# A minibinder on the helical face of a MarR-type protein

The binder covers a mostly helical patch of an HTH marR-type domain-containing protein from Schleiferilactobacillus. Serines, an aspartate and a glutamine give this surface a polar side, while leucines join an alanine and a tyrosine from nearby strands to form a more hydrophobic one.

Target sequence: MTDLAQLKEITRMNRQLRRAERSLLRHFAAQHGLTPNQLLVLDTVTDTPGLSLSQLADLVQLNKSTVSTVLDGLLQRGFVAAQPDPANASRYQVTITAAGQQVTEGIYAAYLRALSSQLQLTDGEIQTIAAFLHRLTTRLKKAGPV

Starting minibinder, 64 residues: MSEREEEILRRAKFIYDLYMLSFFDSEEERRRAFRRSVRRRKESGDEELFKIGEALEKNYPEYF

Predicted starting complex, target first:
Amino acid sequence: MTDLAQLKEITRMNRQLRRAERSLLRHFAAQHGLTPNQLLVLDTVTDTPGLSLSQLADLVQLNKSTVSTVLDGLLQRGFVAAQPDPANASRYQVTITAAGQQVTEGIYAAYLRALSSQLQLTDGEIQTIAAFLHRLTTRLKKAGPV
Amino acid sequence: MSEREEEILRRAKFIYDLYMLSFFDSEEERRRAFRRSVRRRKESGDEELFKIGEALEKNYPEYF
Repeated sequence: MTDLAQLKEITRMNRQLRRAERSLLRHFAAQHGLTPNQLLVLDTVTDTPGLSLSQLADLVQLNKSTVSTVLDGLLQRGFVAAQPDPANASRYQVTITAAGQQVTEGIYAAYLRALSSQLQLTDGEIQTIAAFLHRLTTRLKKAGPV
Repeated sequence: MSEREEEILRRAKFIYDLYMLSFFDSEEERRRAFRRSVRRRKESGDEELFKIGEALEKNYPEYF
């Protein structure tokens, strides 16, 4: 069996796993009244605070008008707040609020409990998977696209 | 002007900038989206959202 054939199968399995995980997560987001785009924006703001609207749109792979309406919906629900950047009046710092943190934490808690129940992985299996994923991620970041 | 009034104006300006600094396919689409945002705030039943909607109408009347 060739290394390329085994690698192709691994990439296919990873794609299938990510799709299943996203479907489960979207289910719990919907139970908390969040669209997939709203959760995606909340996650992005949590992980990378201080983004411009353009940078946020690029990271979430949505056009700017869509990001604007999604972000406005989150503002209306009190899940995010925004302030102008004092050094650059054309930039804004978007941050998650306490209410946004609570809803996000609730969604992920339900998602992780469902994931744990469905997968039933041992601590050893989790550690093994994490070690493999860490090595793969590190190697791909170090090598770059060439 | 009170600190709360200043906060409401600051929040209103950010919402204005969300719609006016973003790409829309046409100016008509931009105006509709902005008006809808203001309407939803005023119809929300939340006093603070209502005040922000009122501030948007007052400070950016050319879009209404």

The binder's first helix sets F14 and L18 against the hydrophobic side, and its D17 hydrogen-bonds to target Y92. In the loop that follows, S22 and F24 meet target S68 and S65. Binder Y19, S37 and R41 converge on target D72, and L49 in the third helix rests against target Q76.

All structures and outcomes here are computed, not measured, with each swap's effect inferred from how a structure prediction model rates the interface. Every candidate is made from the current lead and compared with it, beginning with the starting design.

## 1. F14W and R40I

Together, F14W and R40I are predicted to diminish binding greatly. In the current lead, F14 nestles among target L71, L75, A82 and Y92, while R40 in the second helix only grazes target Q76. The candidate cannot be placed reliably on the target. The larger ring may fit poorly, but this pair does not separate the two swaps.

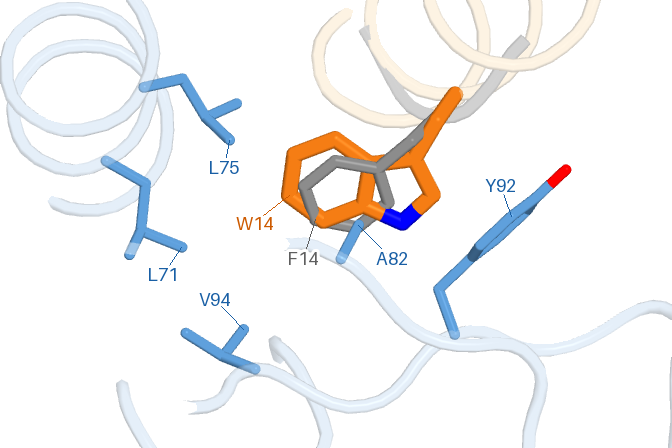
F14W, with the old side chain in gray, the new one in orange, and target L71, L75, A82 and Y92 in blue. Throughout, dashed lines are the polar contacts of just the one model drawn; only those that persist from model to model count as bonds in the text.

## 2. I15Y and R41K

The candidate carrying I15Y and R41K comes out far behind in the prediction. Binder I15 lightly brushes target D72 and L75, and R41 forms a salt bridge with D72 while leaning on target Q76. Lysine keeps the charge but lacks arginine's broad hydrogen-bonding group, and tyrosine adds bulk near the same aspartate. Either could matter, and no dependable arrangement emerges to distinguish them.

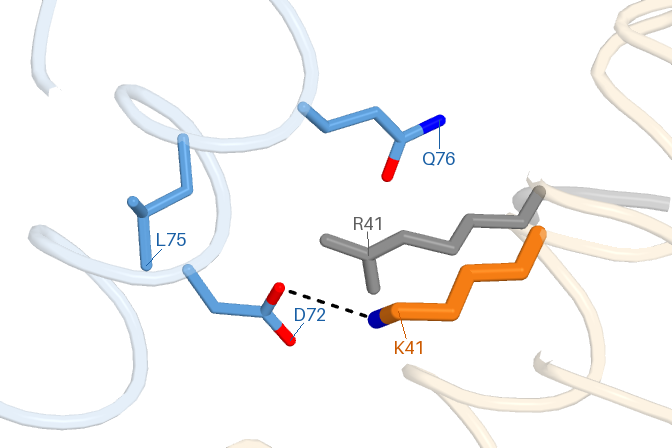
R41K beside target D72, L75 and Q76.

## 3. F14W

On its own, F14W is predicted to diminish binding sharply. The binder again has no trustworthy placement, so this swap is enough to cause a loss like that of the first candidate. The space bounded by target L71, L75, A82 and Y92 probably accepts a single ring more readily than tryptophan's fused pair.

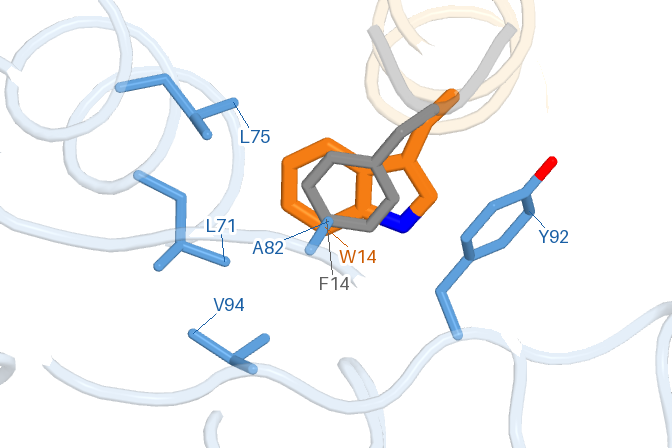
F14W among target L71, L75, A82, Y92 and V94.

## 4. R41N

With R41N, the design comes out behind in the prediction. Asparagine is neutral and much shorter than arginine, so it cannot reproduce the salt bridge to target D72 and may not reach target Q76. This explanation rests on chemistry, because the modelled complex is too uncertain to show new contacts.

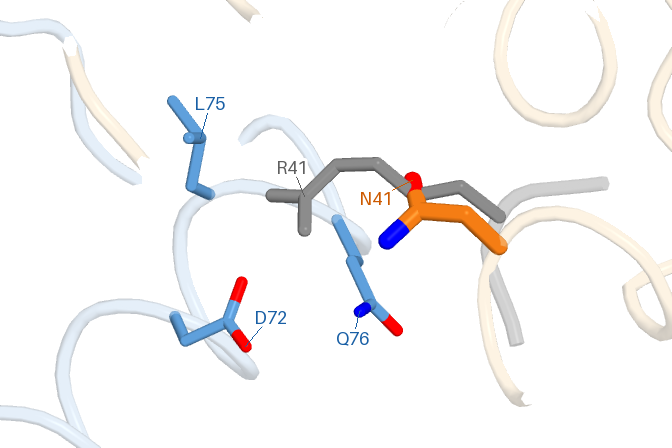
R41N with target D72, L75 and Q76.

## 5. F14I and D25N

Combining F14I with D25N is predicted to boost binding. I14 keeps the contacts with target A82 and Y92 but gives up L71 and L75, which binder L18 and I15 respectively take over. A smaller side chain may let the first helix spread its packing more evenly. Loop position 25 has no lasting target contact in either form, although its contribution cannot be excluded. Both swaps are carried forward in the current lead.

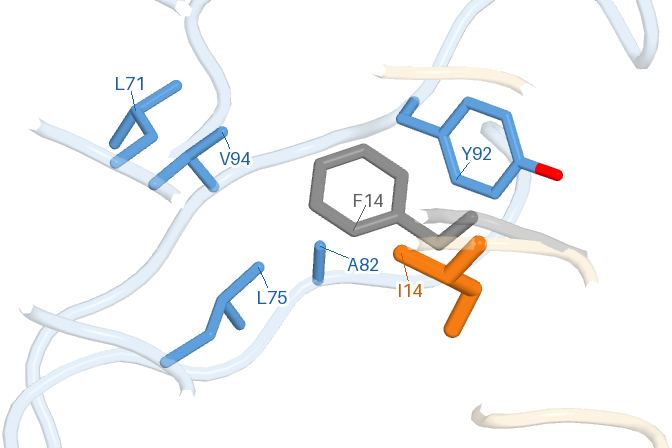
F14I among target L71, L75, A82 and Y92.

## 6. K13L and D17N

The first-helix pair K13L and D17N falls far behind in the prediction. D17 lies against target Y92 and hydrogen-bonds to it, whereas K13 scarcely reaches that ring. A neutral amide may be a poorer partner for the tyrosine hydroxyl than a carboxylate. With two swaps and no reliable placement, however, the cause stays open.

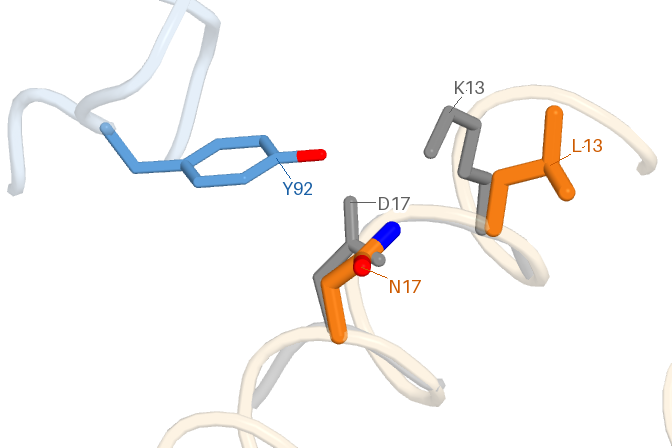
D17N and K13L near target Y92, with the candidate laid onto the earlier design's pose.

## 7. R41E

The swap R41E is predicted to diminish binding severely. Glutamate still touches target Q76, but it puts a negative charge beside target D72, where arginine supplies a salt bridge. Binder I15 also loses contact with target L75. Repulsion is a likely cause, and together with R41N this suggests that the position needs positive charge.

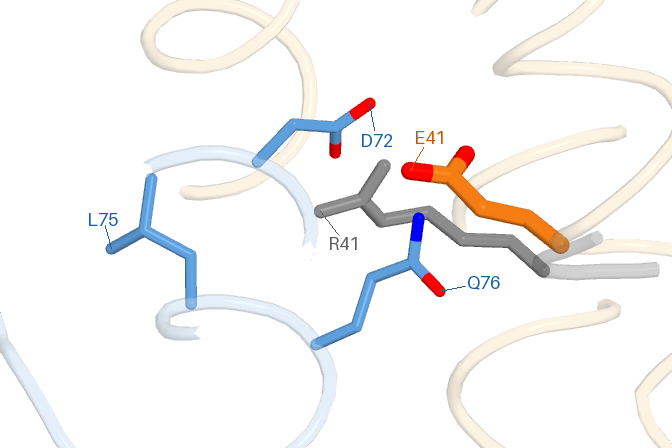
R41E alongside target D72, L75 and Q76.

## 8. L49N

L49N comes out ahead in the prediction. Leucine in the third helix simply rests against target Q76, while asparagine keeps that contact and adds a hydrogen bond to the Q76 backbone. A small amide appears to suit this polar edge better than a hydrocarbon does. The current lead now includes N49.

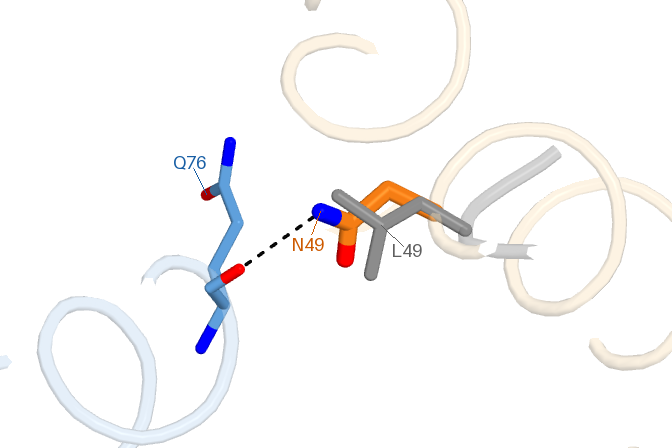
L49N next to target Q76.

## 9. L21F and R40M

Introducing L21F and R40M is predicted to diminish binding. L21, at the end of the first helix, sits against target S90, whereas phenylalanine only skims target K64, S90 and Y92. Position 40 remains at the fringe of target Q76. Trading one settled contact for glancing ones may explain the loss, though removing the arginine's charge could also contribute.

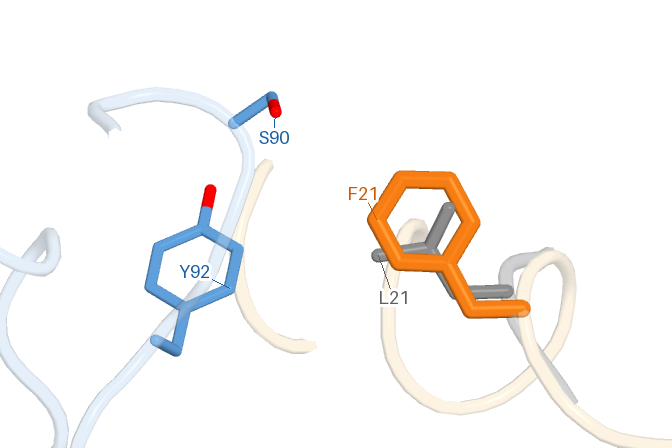
L21F near target S90 and Y92.

## 10. L18K

L18K puts the candidate far behind in the prediction. In the current lead, L18 is surrounded by target L53, S68, L71 and D72, with a backbone hydrogen bond to S68. The lysine version finds no convincing placement. Burying a charge among leucines is probably too costly, even with an aspartate nearby.

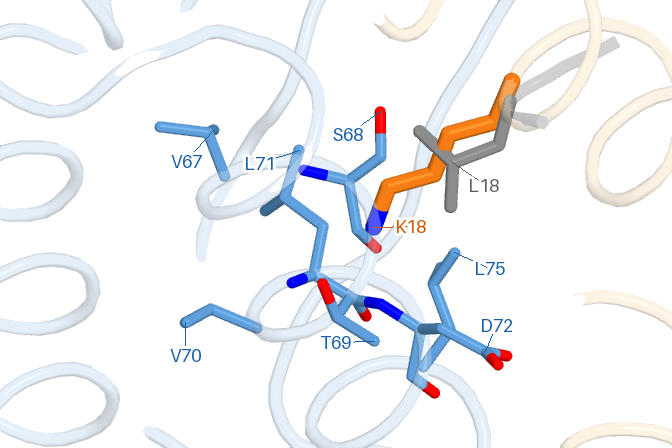
L18K with target S68, L71, D72 and L75, the candidate laid onto the earlier design's pose.

## 11. L21D and S22N

The neighboring swaps L21D and S22N are predicted to diminish binding. L21 touches target S90, and S22 lies against target K64 while hydrogen-bonding to target S68. Neither replacement holds a steady contact. The junction of helix and loop seems to lose its grip, but the share due to each swap is unknown.

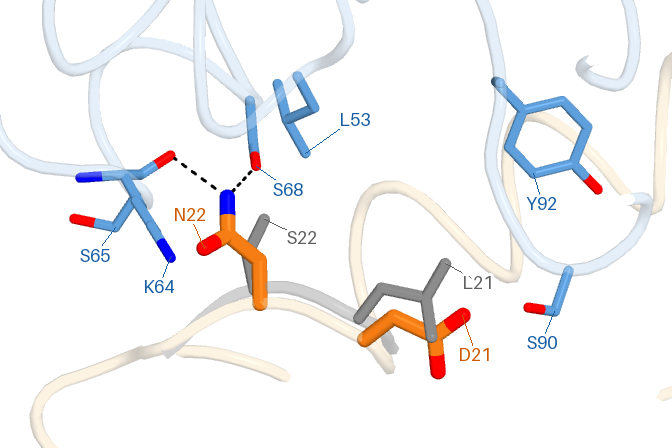
S22N and L21D with target K64, S65, S68 and S90.

## 12. D17E

With D17E, the candidate comes out behind in the prediction. Glutamate preserves both the hydrogen bond and the packing with target Y92, so the local contacts do not explain the result. Elsewhere, binder I15 loses target L75, which suggests that accommodating the longer side chain may shift the first helix.

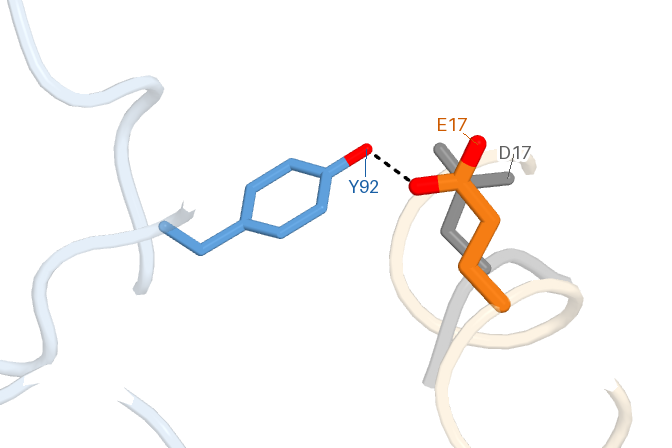
D17E beside target Y92.

## 13. L18F

L18F is predicted to diminish binding by a wide margin. The backbone hydrogen bond to target S68 and the contact with target L71 survive, but the ring packs toward target L75 and Y92 instead of L53, S68 and D72. Binder I15 loses L75, while binder F23 gains a backbone hydrogen bond to target S65. Given the lysine result, this site seems to need leucine's shape as well as its hydrophobicity.

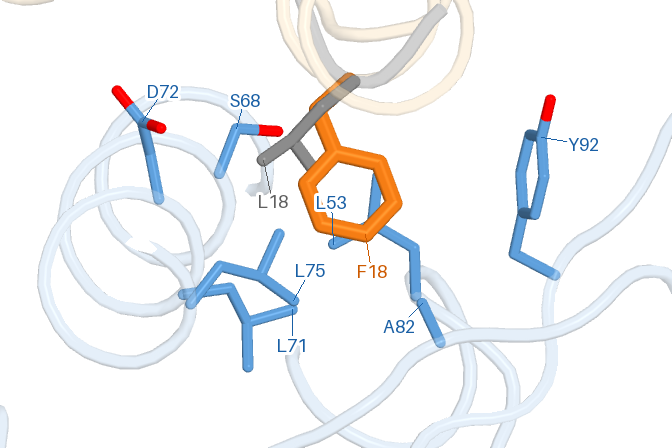
L18F among target L53, S68, L71, D72, L75 and Y92.

## 14. S22K and R40S

Pairing S22K with R40S leaves predicted binding about the same. K22 gives up serine's contacts with target K64 and S68, and binder L18 no longer packs against S68. In return, S40 hydrogen-bonds to the backbone and side chain of target Q76, and binder F23 settles against target L53 and K64. Gains and losses may cancel, and neither swap is kept.

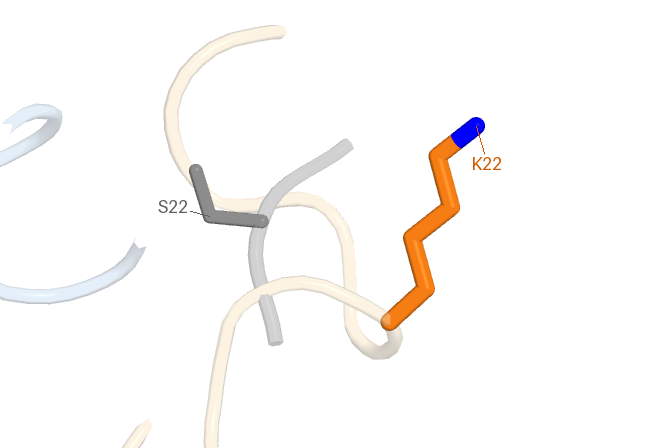
S22K, with the old binder laid onto the new pose and no target residue close enough to be drawn.

## 15. F23N

The loop swap F23N is predicted to boost binding. Phenylalanine makes only marginal contact with target S65, and asparagine is similarly peripheral to target K64 and S65. The clearer change is next door, where binder S22 gains hydrogen bonds to the backbone of both residues. Asparagine may favor a loop shape that positions the serine better. N23 joins the current lead.

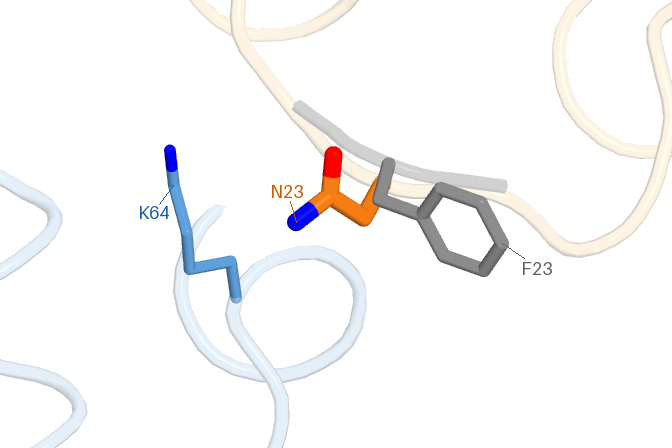
F23N near target K64.

## 16. R10Q and F24I

R10Q and F24I together come out behind in the prediction. Position 10 has no consistent target contact before or after. F24 rests on target S65, which isoleucine hardly reaches, and binder S22 loses its hydrogen bonds to target S68 and to the backbone of K64 and S65. The loop swap is the likelier cause, although it is not tested alone.

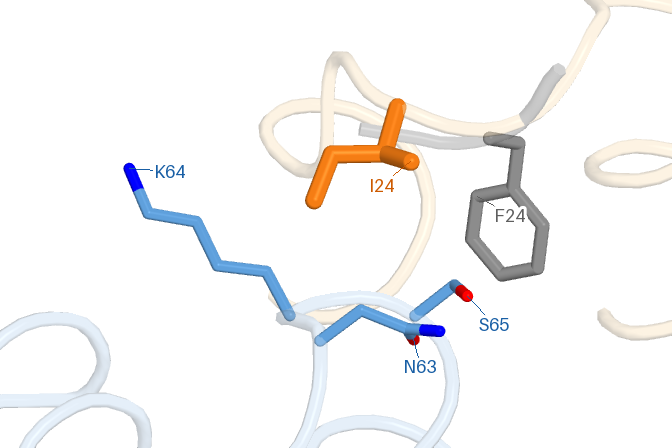
F24I with target N63, K64 and S65.

## 17. F24L

The single swap F24L is predicted to diminish binding. Leucine leans on target K64 instead of S65, and binder S22 again loses its bonds to the backbone of those residues. Both candidates with an aliphatic residue here share this loss, suggesting that the phenyl ring helps hold the loop in register.

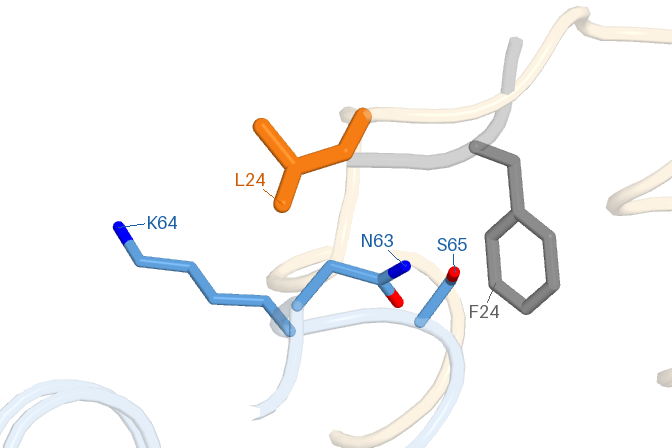
F24L alongside target N63, K64 and S65.

## 18. N49R

N49R lands far behind in the prediction. Arginine retains the hydrogen bond to the backbone of target Q76 but brings positive charge close to target R77. Binder R41 also loses a hydrogen bond to the backbone of target D72. Repulsion at the edge may therefore unsettle contacts nearer the center.

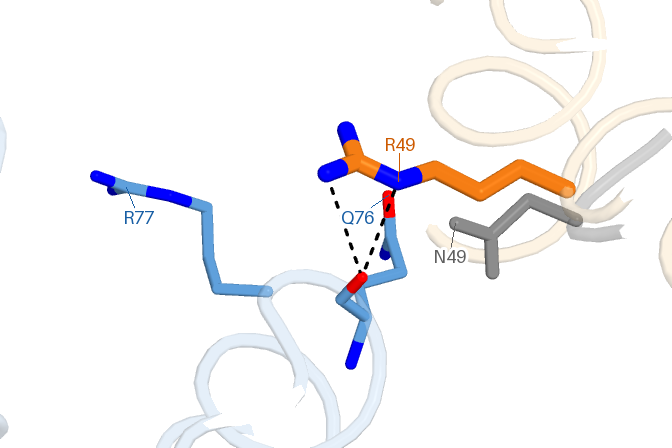
N49R beside target Q76 and R77.

## The final design and what the target favors

The best design overall is candidate 15, which carries F14I, F23N, D25N and L49N. It comes out far ahead of the start in the prediction, and its interface is modelled with confidence.

Final sequence: MSEREEEILRRAKIIYDLYMLSNFNSEEERRRAFRRSVRRRKESGDEENFKIGEALEKNYPEYF

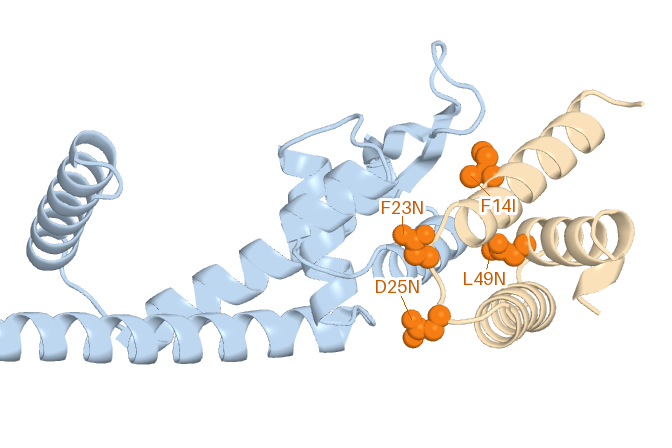
The final complex, with the target in pale blue, the binder in pale orange and side chains that differ from the start as orange spheres.

On the binder's first helix, the predictions favor hydrophobic side chains of moderate size: isoleucine at 14 against target A82 and Y92, and leucine at 18 against target S68, L71 and D72. The support for I14 comes only in combination with D25N. Tryptophan at 14 and phenylalanine or lysine at 18 are strongly disfavored. At 17, aspartate is preferred to glutamate as the partner of target Y92.

Around target D72, the favored design offers hydrogen-bond donors and positive charge. Binder Y19 and S37 supply hydrogen bonds, though neither is varied, and R40 and R41 form salt bridges in the final model. Every candidate that replaces R41 falls behind, while R40 is never changed alone.

In the loop, the predictions favor serine at 22 to bond with target K64, S65 and S68, apparently supported by asparagine at 23 and phenylalanine at 24. At 49, they favor a small neutral amide that reaches the backbone of target Q76. The charges to avoid are those that match their target neighbors: an acid at 41 beside D72, and an arginine at 49 beside R77.